Client: The target is a bacterial putative toxin-antitoxin system toxin component of the PIN family: MSDSKRFVIDSNLLISRLLLPDSASARAVRCALACGTLLFSKESLTELGQVLQRPKFDRYLTLPERRHFLLLLHRIGQEVVITRRVQACRDPKDDMILEVALNGQAHAIITGDKDLLVLHPYLGVPILTAAQFLETYGSDAAL

The starting nanobody, numbered sequentially along its chain, is: DVQLQASGGGSVQAGGSLRLSCVASQNILNFFYMGWYRQVPGSQRERVALISFKRKEYAGSVEGRFTISRDNAKNSIYLQMNNLKPEDSAVYYCRADDFRDYWGQGTQVTVSS

Co-folded model of the target and the binder:
Amino acid sequence: MSDSKRFVIDSNLLISRLLLPDSASARAVRCALACGTLLFSKESLTELGQVLQRPKFDRYLTLPERRHFLLLLHRIGQEVVITRRVQACRDPKDDMILEVALNGQAHAIITGDKDLLVLHPYLGVPILTAAQFLETYGSDAAL
Amino acid sequence: DVQLQASGGGSVQAGGSLRLSCVASQNILNFFYMGWYRQVPGSQRERVALISFKRKEYAGSVEGRFTISRDNAKNSIYLQMNNLKPEDSAVYYCRADDFRDYWGQGTQVTVSS
Repeated sequence: MSDSKRFVIDSNLLISRLLLPDSASARAVRCALACGTLLFSKESLTELGQVLQRPKFDRYLTLPERRHFLLLLHRIGQEVVITRRVQACRDPKDDMILEVALNGQAHAIITGDKDLLVLHPYLGVPILTAAQFLETYGSDAAL
Repeated sequence: DVQLQASGGGSVQAGGSLRLSCVASQNILNFFYMGWYRQVPGSQRERVALISFKRKEYAGSVEGRFTISRDNAKNSIYLQMNNLKPEDSAVYYCRADDFRDYWGQGTQVTVSS
């Protein structure tokens, strides 16, 4: 039985790989998929769908592309059932990320959100920027 | 599994033209983007051109000389390379992305002065 690494990546980082495919964020997402799997909950996937509907993405992504992105993520990632809730952040979106990581036994959270980054490490889970993640895991992935 | 087959490379004198083709083993509408990269020995691959549904982007060194295009019916992208220079000599790779990263085997382009 293979125990691949497990990562939680915030919505903005996941979307940025579509918009800026050679960015540090894009490289981090590819590295995470090379080293393991992405975790999500029903709630975190719903939030990603809401972020993708923002008008600022209209010039970059068609509606079918946005639906395809969500369906593909659901297929290739691992859904975590949330049984333990937390209230550590002012924004419920950020608690949702922490809940996925705890309930899924994530190896790391990858985010640019400073409100999450200041909690590092959260109950033993590293919270890293894309750059910090690449420093730790980047030598293991062919980029 | 996705396969990308690049072709159309060859030898040409400076100032000449070549057209590269990349055929995907599945519907290219399933990819978020496709593109062309190139590599000379001892260097990193560099992006040459990128195409998505709404955007085309080019490296500055090739802008105005190279054109990326897509033919959805043939599951192919192309790179029209005009006014070629010796600096354009490289192995050219086709790339596609659907969360997973796919690369073709590459096709050699050699530009002699």

Consultant: All structures and binding effects discussed here come from computation, not from experiment.

Client: What does D98R do in the nanobody's CDR3?

Consultant: It is predicted to be highly damaging. D98 rests against the target's L72, and with arginine there the candidate has no reliable docking arrangement. That contact alone doesn't explain the loss.

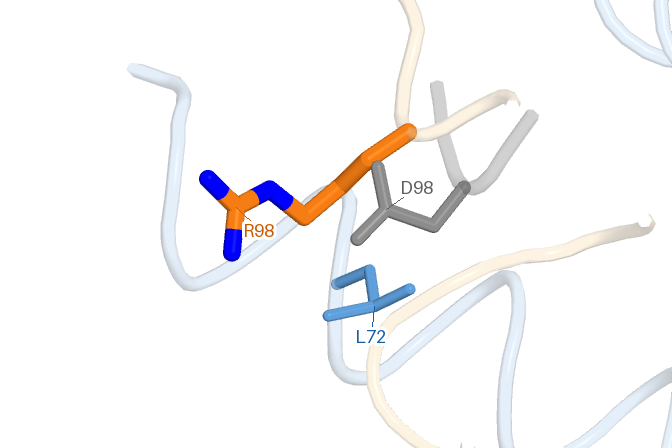
D98R beside the target's L72, with the old side chain gray, the new one orange and target residues blue. Throughout, dashed lines are the polar contacts of just the one model drawn; the text follows the consensus of the predictions, so the two can differ.

Client: And F53A, in CDR2?

Consultant: The modelled interface improves. F53 lies against the target's T62 and E65, which alanine only grazes. A large hydrophobic ring may be a poor match for that polar patch. This candidate becomes the parent sequence.

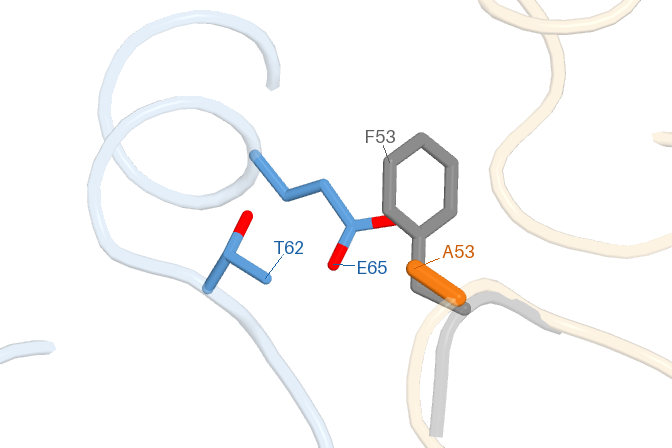
F53A with the target's T62 and E65.

Client: What about Y33E/D98Q?

Consultant: The pair is predicted to destabilize the complex severely, leaving no dependable pose. In CDR1, Y33 sits on the target's P21, while D98 just brushes its L72. Glutamate probably cannot replace an aromatic ring against proline, but either swap could be responsible.

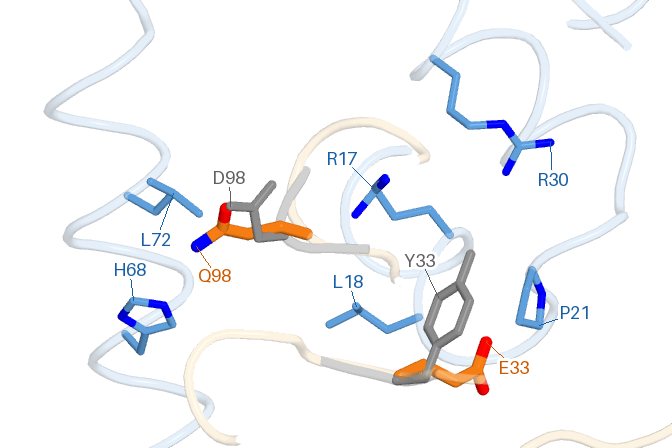
Y33E/D98Q overlaid on the parent's pose, near target residues R17, P21 and L72.

Client: How does F32L/R55I fare?

Consultant: It is predicted to be very harmful, and its placement is uncertain. F32 in CDR1 nestles among the target's L18, H68, F69 and L72, and R55 in CDR2 hydrogen-bonds to the target backbone at L18 and L19. Leucine offers less surface and isoleucine's side chain cannot make those bonds, so both are suspects.

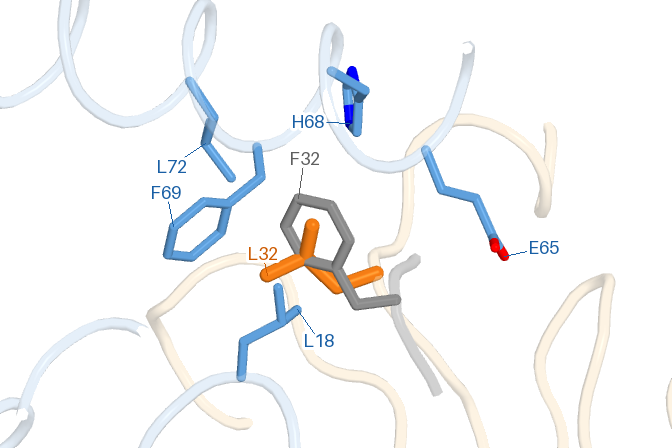
F32L among the target's L18, E65, H68, F69 and L72.

Client: Suppose we take R55V/F99L.

Consultant: That is predicted to be neutral. V55 gives up the backbone bonds but still leans on the target's Y60. L99 loses the target's L33, yet keeps the backbone bond to R17 and the hydrophobic contacts with F69, L72, L73 and I76. Leucine seems adequate here, though the swaps could offset each other. The parent sequence stays.

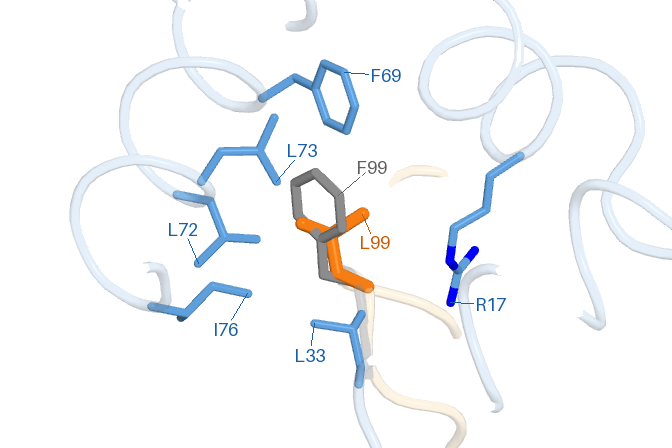
F99L with the target's R17, L33, F69, L72, L73 and I76.

Client: What about R55K alone?

Consultant: The modelled interface deteriorates. Lysine loses the bonds to the target's L18 and L19 and hardly reaches Y60, although the nanobody's F99 picks up target V29. Positive charge is apparently not enough. Since valine also lacks those bonds, contact with Y60 may matter more.

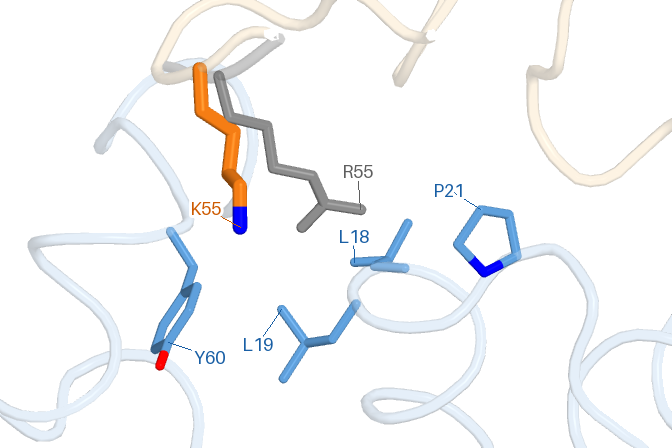
R55K near the target's L18, L19, P21 and Y60.

Client: And D98L/F99K?

Consultant: This is predicted to be strongly deleterious, with no credible pose. F99 occupies a hydrophobic patch formed by the target's L33, F69, L72, L73 and I76. Burying lysine there, near the target's positive R17, is probably costly, though D98L may contribute.

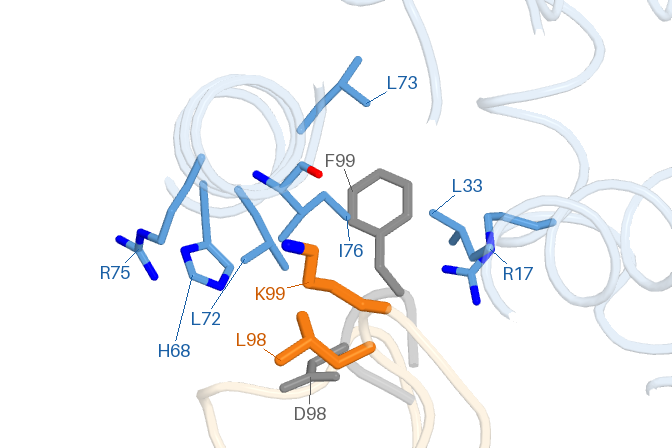
D98L/F99K overlaid on the parent's pose, with target residues including R17, L33, L72 and I76.

Client: Further along CDR3, what does R100Q/D101H do?

Consultant: It is predicted to stabilize the complex. R100 has no lasting target contact, whereas Q100 makes a backbone hydrogen bond with the target's R17. H101 trades the salt bridge to the target's R30 for a hydrogen bond and also reaches L143. The nanobody's Y33, D97 and D98 gain contacts with R17, while its F32 loses target H68 and its R55 loses the bond to target L18. This is the new parent sequence.

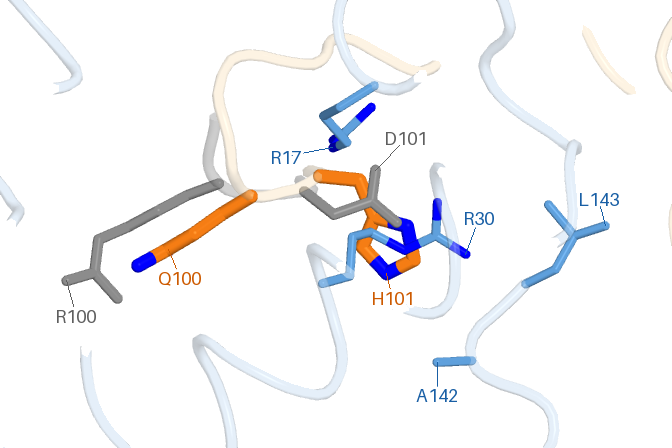
R100Q/D101H with the target's R17, R30, A142 and L143.

Client: What if H101D restores the aspartate?

Consultant: That is predicted to be harmful. The salt bridge to the target's R30 returns, as do the lost F32 and R55 contacts, but target L143 is released and the nanobody's Y33, D97 and D98 lose their new links to R17. So histidine itself contributes, perhaps by seating CDR3 better, and it stays.

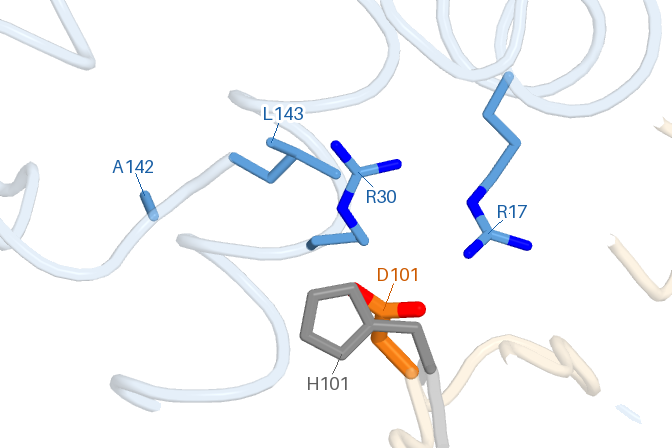
H101D with the target's R17, R30, A142 and L143.

Client: How about Y33A/K54G?

Consultant: The modelled interface deteriorates sharply, and no trustworthy pose remains. Y33 bonds to the target's R17 and covers P21. K54, in CDR2, bonds to the target backbone at D58 and runs along R59 to T62. Both side chains are stripped away at once, so I can't divide the blame.

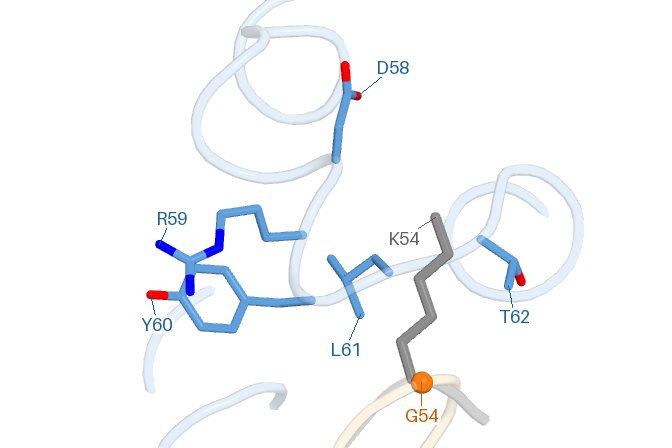
K54G overlaid on the parent's pose, beside target residues D58 to T62.

Client: And F32V by itself?

Consultant: It is predicted to be very damaging, with no convincing docking. F32 presses against the target's L18, F69 and L72. Valine is hydrophobic too, but presumably too short to span them.

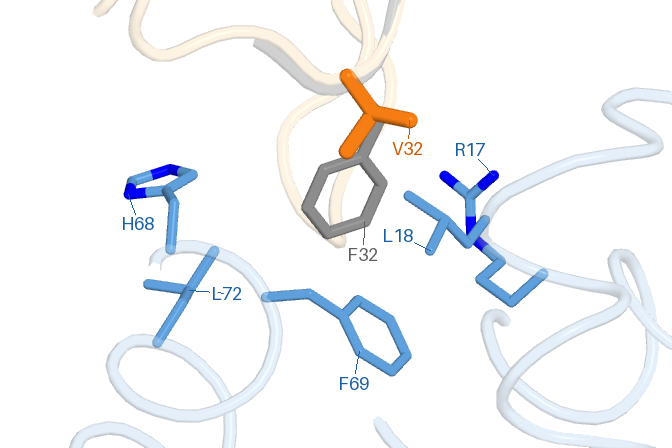
F32V overlaid on the parent's pose, with the target's R17, L18, H68, F69 and L72.

Client: What happens with D98R/F99L?

Consultant: The combination is predicted to be advantageous. Both positions keep their backbone bonds to the target's R17. R98 lies on target L72, and L99 covers a smaller patch of F69, L72 and I76. The nanobody's F32 gains target E65 and H68, and its Y33 exchanges a bond to R17 for one to the L18 backbone. Its N30 and K54 lose bonds to target H68 and D58.

D98R alone is predicted to be very harmful in the starting sequence, so context evidently matters. Leucine may leave room for the loop to settle, but positions 53, 100 and 101 differ too. Both swaps enter the parent sequence.

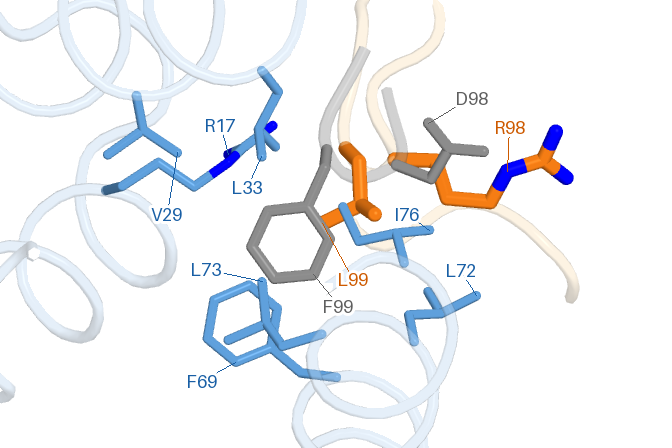
D98R/F99L with target residues including R17, F69, L72 and I76.

Client: What about K54W/L99W?

Consultant: It is predicted to destabilize the complex greatly. W99 reaches more of the target, including V29, L33 and L73, but W54 leaves the target's Y60, L61 and T62 for P64 and E65. The nanobody's S52 and R55 gain hydrogen bonds, while its L50 comes off target P21 and its Y33 loses a bond to L19. The added bulk may shift the whole binder, though neither swap is isolated.

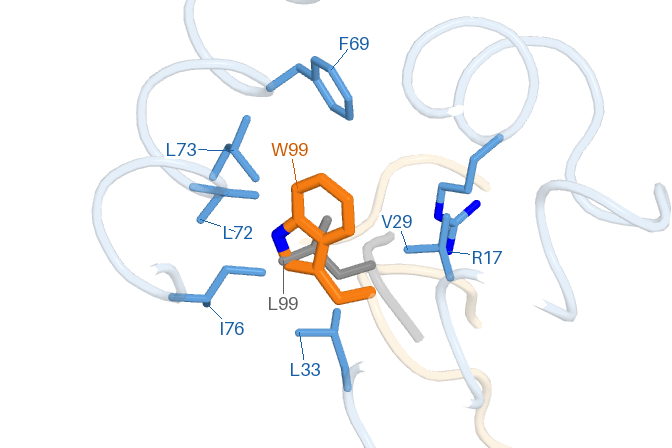
L99W with target residues including V29, L33, F69, L73 and I76.

Client: And S52I, in CDR2?

Consultant: That is predicted to be severely deleterious, without a reliable pose. S52 only skims the target's Y60, so lost contact hardly explains it. A larger, branched side chain may crowd the interface or distort the loop.

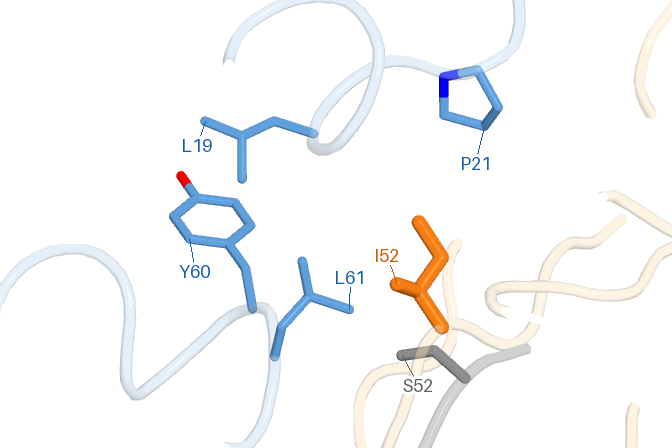
S52I overlaid on the parent's pose, near the target's L19, P21, Y60 and L61.

Client: How does Y33K/L99Y turn out?

Consultant: The modelled interface deteriorates badly, and the binder's position becomes uncertain. Lysine removes the ring that rests on the target's P21 and the hydroxyl that can bond to the L18 and L19 backbone. Tyrosine at 99 brings a polar group to the target's hydrophobic patch. Either could be costly.

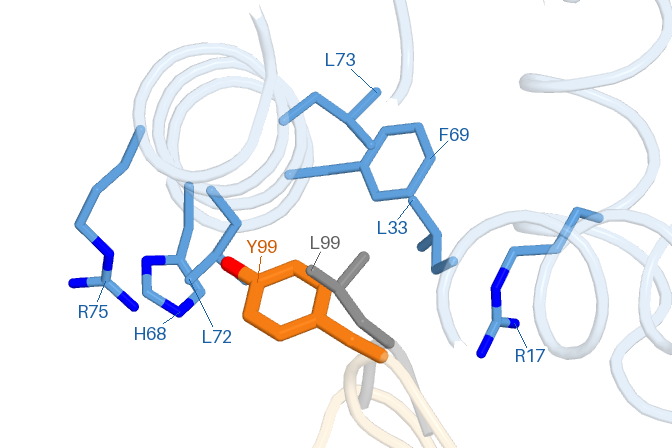
L99Y overlaid on the parent's pose, with target residues including R17, F69, L72 and L73.

Client: And R98Y/L99A?

Consultant: This is predicted to be harmful. Y98 adds packing and a hydrogen bond with the target's H68, but A99 retains only target L72, losing F69, I76 and the backbone bond to R17. The nanobody's Q100 also slips off target R30. An underfilled hydrophobic patch is a plausible cause, though Y98 may share responsibility.

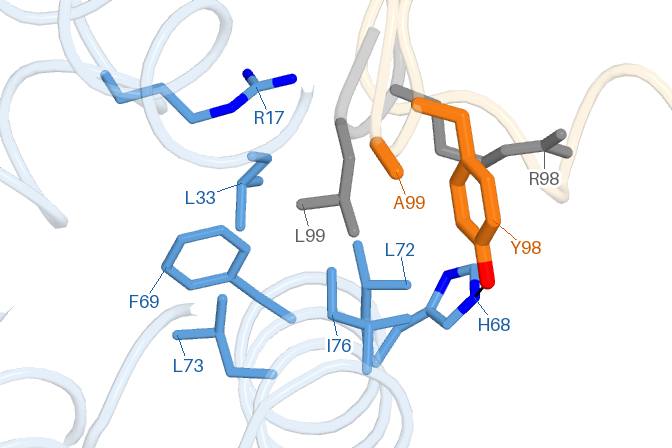
R98Y/L99A with target residues including R17, H68, F69, L72 and I76.

Client: What does A53H do?

Consultant: It is predicted to be tolerated, with no clear gain. Histidine settles against the target's T62, which alanine only grazes, so extra contact here seems to add little. Alanine stays.

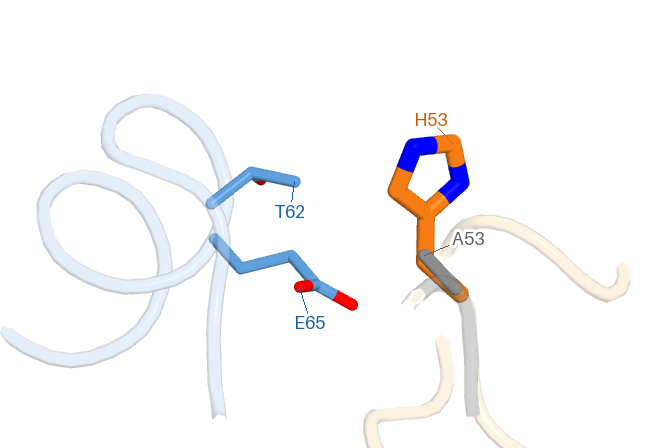
A53H with the target's T62 and E65.

Client: Which design comes out best overall?

Consultant: The one carrying F53A/D98R/F99L/R100Q/D101H. It is predicted to be far better than the start, with a confidently modelled interface: DVQLQASGGGSVQAGGSLRLSCVASQNILNFFYMGWYRQVPGSQRERVALISAKRKEYAGSVEGRFTISRDNAKNSIYLQMNNLKPEDSAVYYCRADRLQHYWGQGTQVTVSS

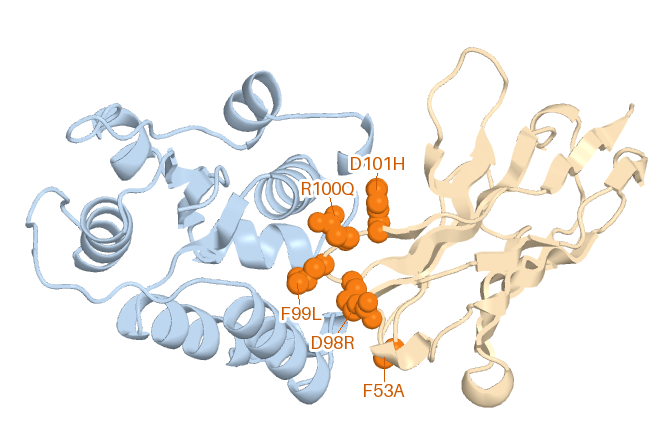
The whole final complex, with the target pale blue, the nanobody pale orange and side chains that differ from the start as orange spheres.

Client: So what does this target want from a binder?

Consultant: The predictions favor hydrophobic cover for the target's F69 and L72, with phenylalanine at binder position 32 and leucine, or in some settings phenylalanine, at 99. Tyrosine at 33 appears to suit the target's P21, as do K54 and R55 the region around its Y60, although valine at 55 is tolerated alongside L99.

Polar partners complete the modelled interface. The nanobody's D97 and the backbone at 98 and 99 hold the target's R17, while Y37, R47 and R95 engage its D22, though the side chains at 37, 47, 95 and 97 are never varied. Beside the target's R30 and C-terminal tail, histidine at 101 is preferred to aspartate, with glutamine at 100. Arginine at 98 is favored only in the final combination.

The predictions argue against valine at 32, isoleucine at 52, phenylalanine at 53 and lysine at 55. With less certainty, because those swaps come in pairs, they also discourage replacing Y33 or K54 and putting a charged, polar, tiny or oversized side chain at 99.